Editing a minibinder against a Legionella ArsR-family regulator

Our target is an ArsR-family transcriptional regulator from Legionella, or possibly one domain of it: MLTQDQIITLSDTLHLMGEANRLKLLITCLQGPKSVSELAEQLHLSVPLTSHHLSLLRSARLLVARREGKHIYYSIFDTHVRCILEDMLKHFTEETEN

We start from this 80-residue minibinder: SEESEEEAKEVLREILEKLRERRREGRNMSDKELKKVVREAAKVSGDAFYWWAAYALARKYPEGGLEILIQLLEAYLERQ

The predicted pose of the binder on its target:
Amino acid sequence: MLTQDQIITLSDTLHLMGEANRLKLLITCLQGPKSVSELAEQLHLSVPLTSHHLSLLRSARLLVARREGKHIYYSIFDTHVRCILEDMLKHFTEETEN
Amino acid sequence: SEESEEEAKEVLREILEKLRERRREGRNMSDKELKKVVREAAKVSGDAFYWWAAYALARKYPEGGLEILIQLLEAYLERQ
Repeated sequence: MLTQDQIITLSDTLHLMGEANRLKLLITCLQGPKSVSELAEQLHLSVPLTSHHLSLLRSARLLVARREGKHIYYSIFDTHVRCILEDMLKHFTEETEN
Repeated sequence: SEESEEEAKEVLREILEKLRERRREGRNMSDKELKKVVREAAKVSGDAFYWWAAYALARKYPEGGLEILIQLLEAYLERQ
């Protein structure tokens, strides 16, 4: 089904997504495009730390950066990433509510 | 703690061996069985996001996602 390289990459991506700050960034970006300063403020993190996490998520093709005017905005990379996040969160919420 | 983590890995290795036996027997996993395995792995490891993401991905594959679950569990154990 998946090659060994593909499964390793997938497993690494899941670990990257699961870190508390990065997961919060992903969930926040489900709401729509966000600037680095908006994300840092909402997560109560420094801008440099937030930017570092965003760089990792961009490199993993989980977020995409787009310049609009003076600012750079991050959003979920594509509908596939969005669907996986939403599916996972749905199942997680159902299993942990009890 | 490191002792807690090693205990969790031992349970995960036991789960892996049972899944390998199921694969060798050619038996499919139902959605309920998949959830049960994922719930146990999440509980013992504390990595709920990893395992529920693994569940979400595995259920998209034929035969109940047994092979992908085995592969993700193997990769998980090899990181430490």

The structures here are computed models, and every effect on binding is an estimate that no experiment has tested.

Our first candidate changes isoleucine 68 to leucine in the binder: likely a better binder than the starting design. On helix 4, Ile68 grazes the target's Leu2 and Leu10, and leucine also reaches its Ile7. Moving the branch outward may suit this greasy patch. This candidate becomes the incumbent, the design we build on and compare against.

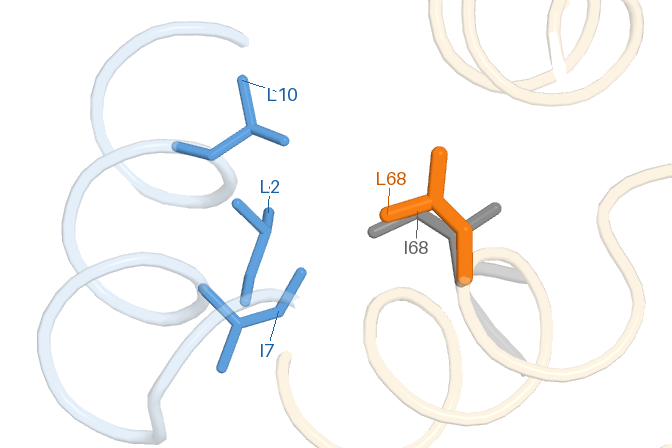
Binder isoleucine 68 to leucine, with the old side chain gray, the new one orange, and target Leu2, Ile7 and Leu10 blue. The close-ups each come from a single predicted structure, whose polar contacts are dashed; the discussion ignores those that don't recur across predictions.

The thing to know about glycine 64 to asparagine is that it is predicted to leave binding about where it was. This binder loop position gains a contact with the target's Met1, but touching a probably mobile chain end seems worth little. We keep glycine.

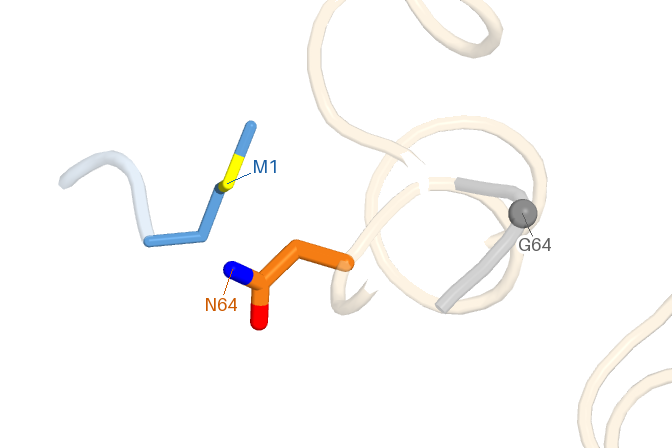
Glycine 64 to asparagine beside target Met1, with the old binder laid onto the new pose.

Next come leucine 68 to isoleucine and glutamine 71 to alanine, both on helix 4. Binding-wise, this candidate is modeled as impaired. Ile68 no longer brushes target Leu10. Ala71 still meets target Ile7, but loses glutamine's hydrogen bond to the target's Leu2 backbone. Undoing our earlier gain could explain the drop, so we cannot price that bond separately.

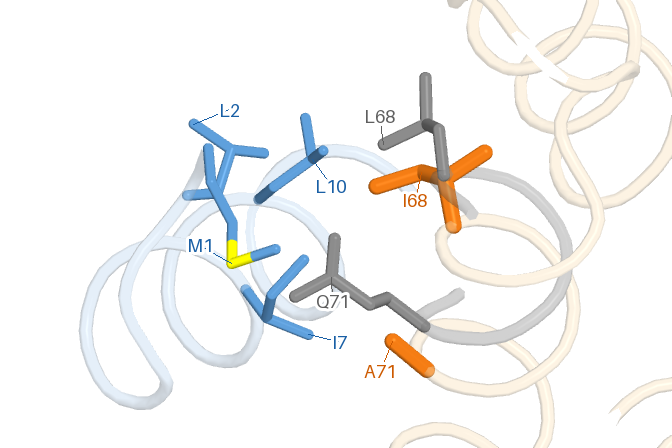
Glutamine 71 to alanine and leucine 68 to isoleucine, with target Met1, Leu2, Ile7 and Leu10.

Arginine 22 to tyrosine in the binder: likely on par with the incumbent. Neither side chain keeps any contact with the target from this spot on helix 1, which is presumably why it matters little. Arginine stays.

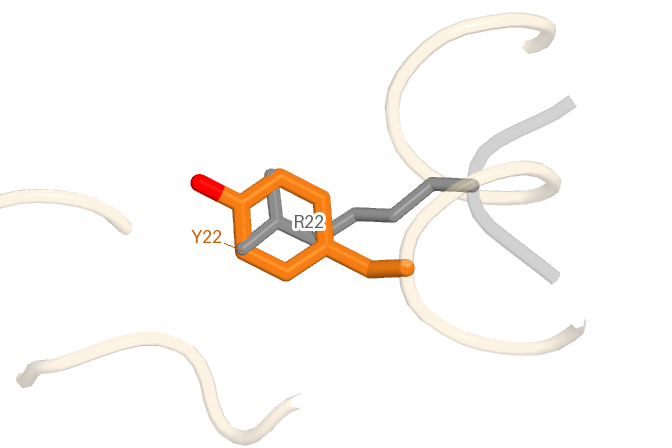
Arginine 22 to tyrosine, with no target residue near enough to draw.

What to know about lysine 60 to isoleucine is that it greatly weakens the predicted interaction. Lys60, on helix 3, sits lightly against the target's negatively charged Asp87, while isoleucine finds no partner. The binder's Gln71 also loses its hydrogen bond, and its Leu72 leaves target Ile7 and Leu14. The charge may help seat the whole binder.

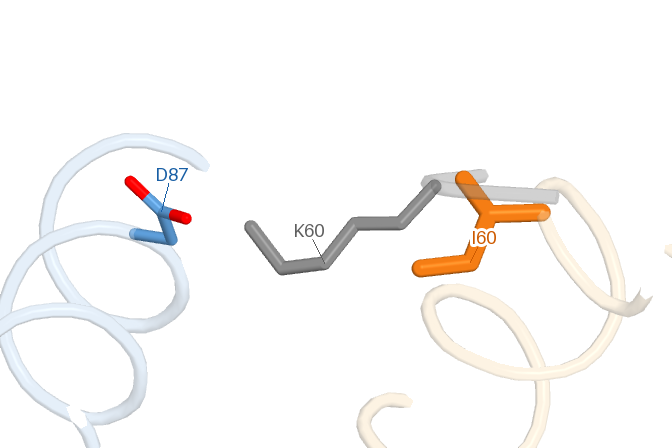
Lysine 60 to isoleucine, with target Asp87.

Binding-wise, the arginine 59 to asparagine candidate is predicted to be essentially unchanged. Arg59, also on helix 3, pairs with target Asp87 in the starting model, but has no lasting contact in the incumbent, and neither does asparagine. It looks dispensable, though the incumbent stands.

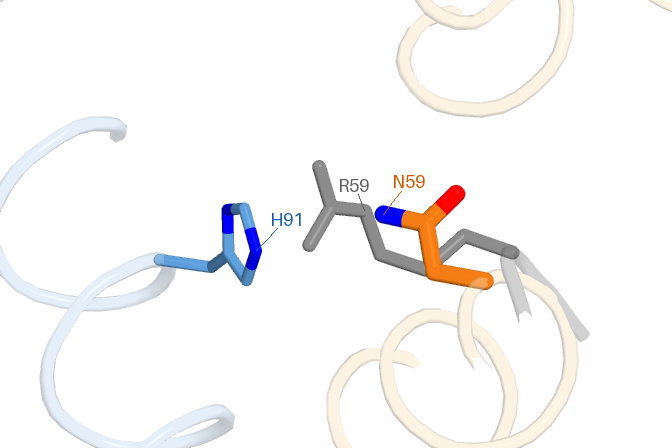
Arginine 59 to asparagine, with target His91.

Leucine 57 to valine in the binder: likely a much poorer binder than the incumbent. From helix 3, Leu57 spans the target's Leu10 and Ile84. The shorter valine reaches only Leu10, and binder Ala53 loses target Leu14. New contacts nearby, including a salt bridge from binder Arg59 to target Asp87, apparently cannot make up for an underfilled hydrophobic center.

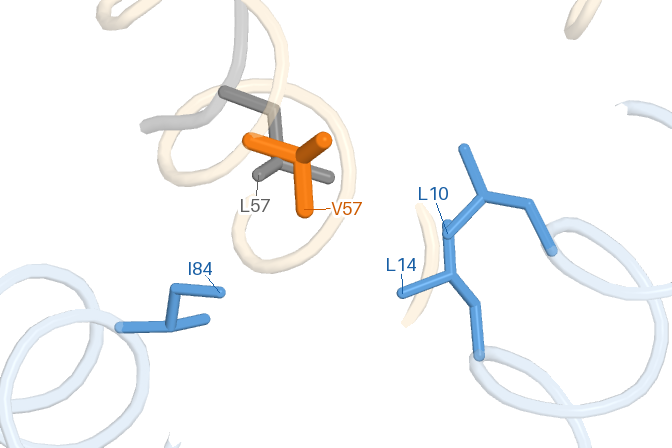
Leucine 57 to valine, with target Leu10, Leu14 and Ile84.

The thing to know about tryptophan 52 to phenylalanine, with glutamate 63 to glycine, is that the pair is expected to weaken binding. On helix 3, Trp52 rests against target Met88, and phenylalanine adds the target's His91 and Phe92. Binder loop position 63 stays clear of the target either way. The contacts don't explain this loss, and either edit could be responsible.

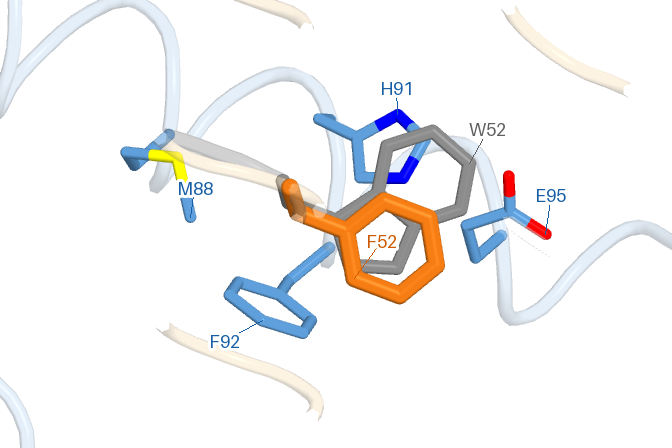
Tryptophan 52 to phenylalanine, with target Met88, His91, Phe92 and Glu95.

Now take tryptophan 52 to methionine with glutamate 78 to alanine. Computed binding is impaired. Met52 gives up target Met88 and only skims His91 and Glu95, while the binder's Ala48 and Tyr76 lose target Phe92 and His15, respectively. Position 78, on helix 4, makes no contact before or after. Losing the broad ring is a plausible cause, but the edits aren't separated.

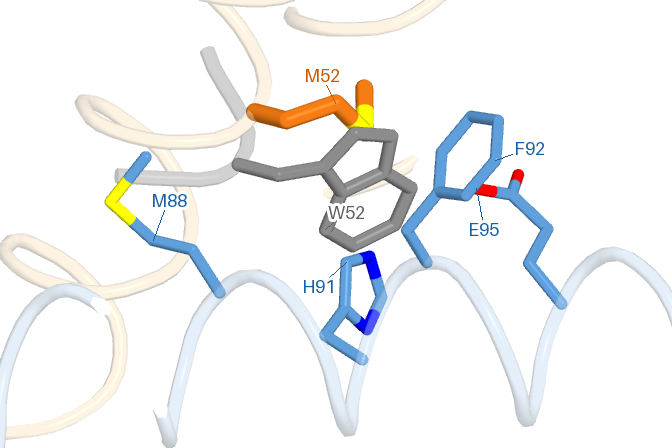
Tryptophan 52 to methionine, with target Met88, His91, Phe92 and Glu95.

Tyrosine 50 to glutamate and leucine 68 to alanine in the binder: likely far poorer than the incumbent. Tyr50, on helix 3, lies across the target's Ser11, Leu14 and His15, hydrogen bonding to Ser11. Glutamate leaves Ser11 and bonds to His15, bringing a charge beside greasy Leu14. Ala68 loses touch with the target, and other helix 4 contacts fall away. Both edits may contribute.

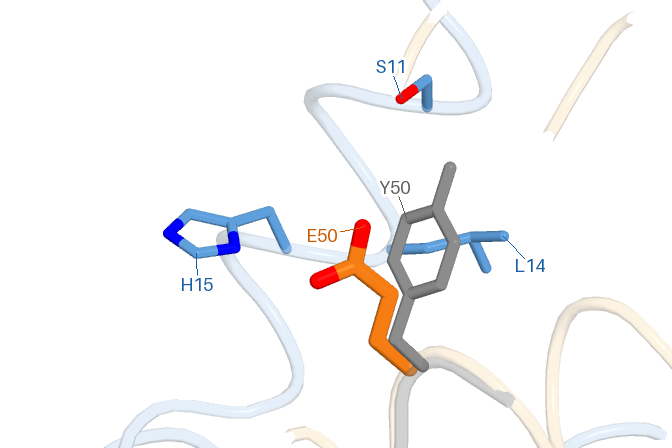
Tyrosine 50 to glutamate, with target Ser11, Leu14 and His15.

The point about alanine 53 to leucine, with tyrosine 61 to leucine, is that they sharply weaken the modeled interaction. Ala53, on helix 3, sits against target Leu14, and leucine also reaches Met17 and Met88. But binder Phe49 loses target Met17, and binder Ala48 loses target Phe92, which suggests crowding. The loop edit drops a faint contact with target Met1 and may share the blame.

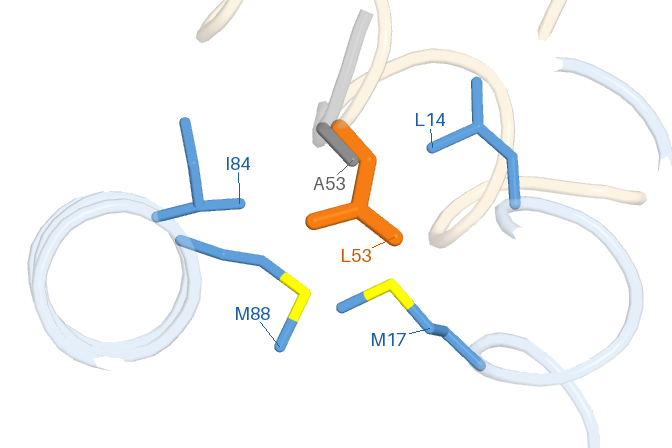
Alanine 53 to leucine, with target Leu14, Met17, Ile84 and Met88.

Binding-wise, the candidate with alanine 56 to valine and arginine 59 to valine is predicted to be improved. On helix 3, Ala56 only brushes target Asp87, whereas valine settles against Met88. Position 59 remains out of contact. The binder's Tyr61 and Glu63 also gain hydrogen bonds to the target's backbone at Leu2 and Met1. Better hydrophobic filling may be the reason, though neither edit is tested alone. Both go into the new incumbent.

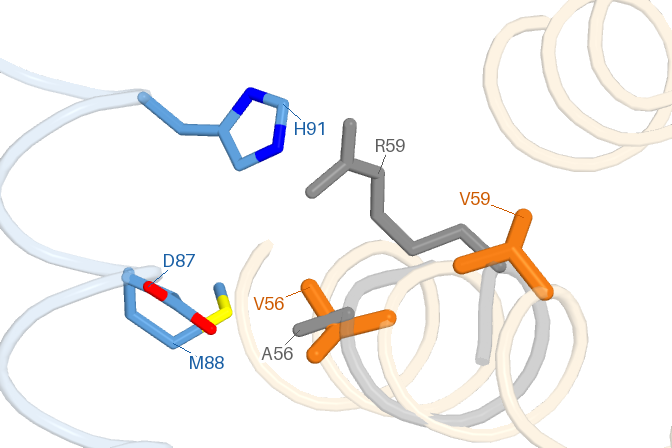
Alanine 56 to valine and arginine 59 to valine, with target Asp87, Met88 and His91.

Tyrosine 50 to tryptophan in the binder: likely a far poorer binder than this incumbent. Tryptophan covers the same target residues, hydrogen bonding to the Ser11 backbone and to His15, so the contacts offer no clear explanation. Perhaps the site depends on tyrosine's particular size and the placement of its hydroxyl.

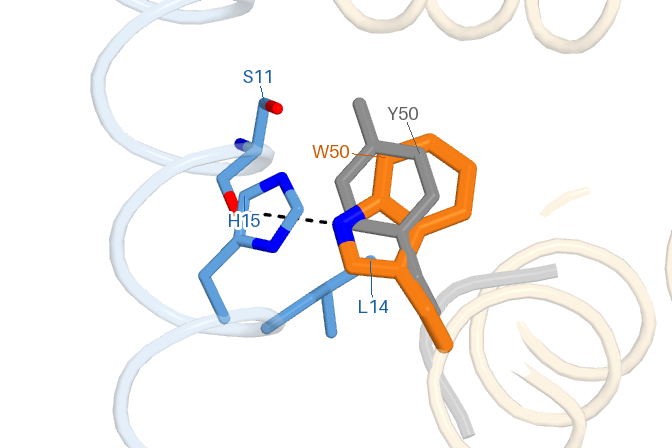
Tyrosine 50 to tryptophan, with target Ser11, Leu14 and His15.

The thing to know about alanine 48 to glutamate is that it strengthens the predicted interaction. Ala48, on helix 3, just grazes target Phe92, and glutamate holds no target contact at all. The contacts don't account for the gain, although a negative charge near the start of a helix can stabilize it. We carry Glu48 forward.

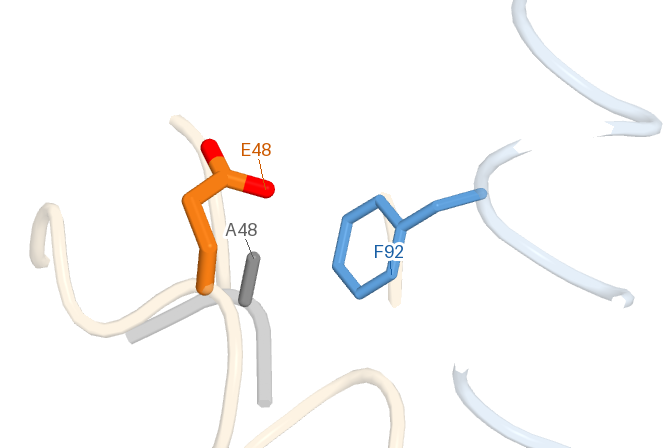
Alanine 48 to glutamate, with target Phe92.

Now tyrosine 50 to arginine, together with lysine 60 to leucine. Expected binding is severely impaired. These edits remove the side chains that hydrogen bond to target Ser11 and form a salt bridge with target Asp87. This binder cannot be placed reliably on the target, so we can neither describe new contacts nor divide the blame.

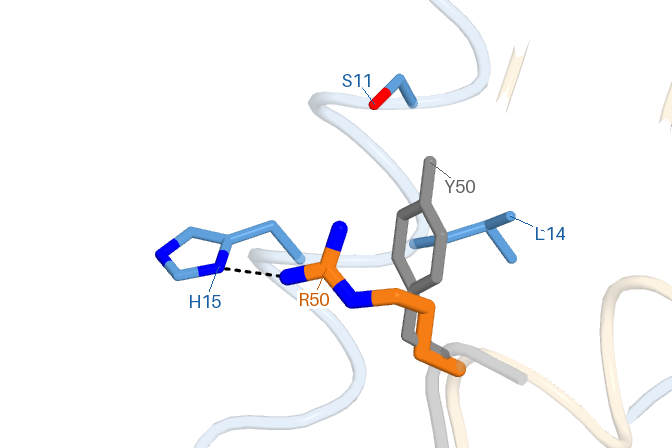
Tyrosine 50 to arginine, with target Ser11, Leu14 and His15.

Tyrosine 50 to histidine and alanine 53 to methionine in the binder: likely much poorer than the incumbent. His50 keeps target Leu14 but loses Ser11 and His15, and binder Tyr76 lets go of His15 too. Met53 adds target Ile84 to alanine's contacts with Leu14 and Met88. Too little reach at 50, too much bulk at 53, or both could be the cause.

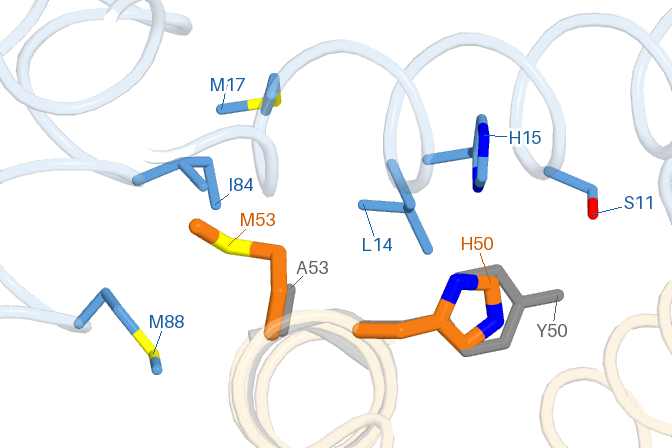
Alanine 53 to methionine and tyrosine 50 to histidine, with target Ser11, Leu14, His15, Met17, Ile84 and Met88.

So our best design carries isoleucine 68 to leucine, alanine 56 to valine, arginine 59 to valine and alanine 48 to glutamate. Its interface is modeled with confidence, and it is predicted to bind far better than the start.

Here is its sequence: SEESEEEAKEVLREILEKLRERRREGRNMSDKELKKVVREAAKVSGDEFYWWAAYVLAVKYPEGGLELLIQLLEAYLERQ

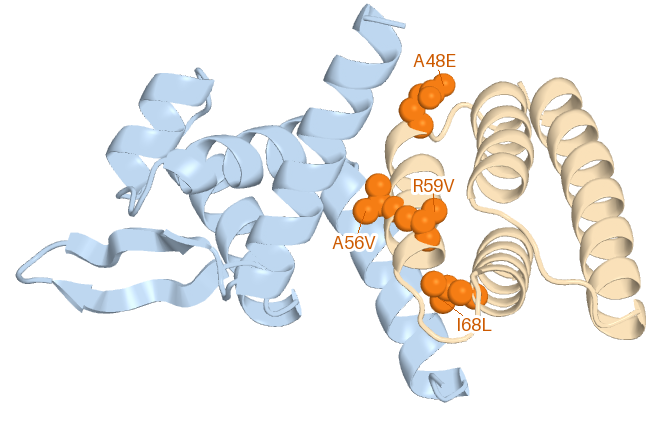
The final complex, with the target pale blue, the binder pale orange, and side chains that differ from the start as orange spheres.

What, then, does this target want? The predictions favor a closely fitted hydrophobic face against its Leu10, Leu14, Met17, Ile84 and Met88. Binder helix 3 supplies most of it: aromatic rings at 49 and 52, a small alanine at 53, valine at 56 and leucine's full reach at 57. On helix 4, Leu68 and Leu72 cover the patch around target Ile7. The evidence for 52, 53 and 56 comes from paired edits, and for 49 and 72 from contacts alone.

Around that face, the predictions favor tyrosine at 50, hydrogen bonded to target Ser11, and lysine at 60, paired with target Asp87. Glutamate is preferred to alanine at 48, without a direct contact. The final model also sets binder Lys35 and Arg39 against target Glu95, binder Arg79 against target Asp12, and binder Tyr76 against target His15, though no edit tests those positions.

They argue against replacing the binder's Tyr50, even with another aromatic, shortening Leu57 or making Lys60 hydrophobic, and more tentatively against enlarging Ala53 or shrinking Trp52. Several poorer candidates gain contacts at the edited position, so judge an edit by what happens across the whole interface.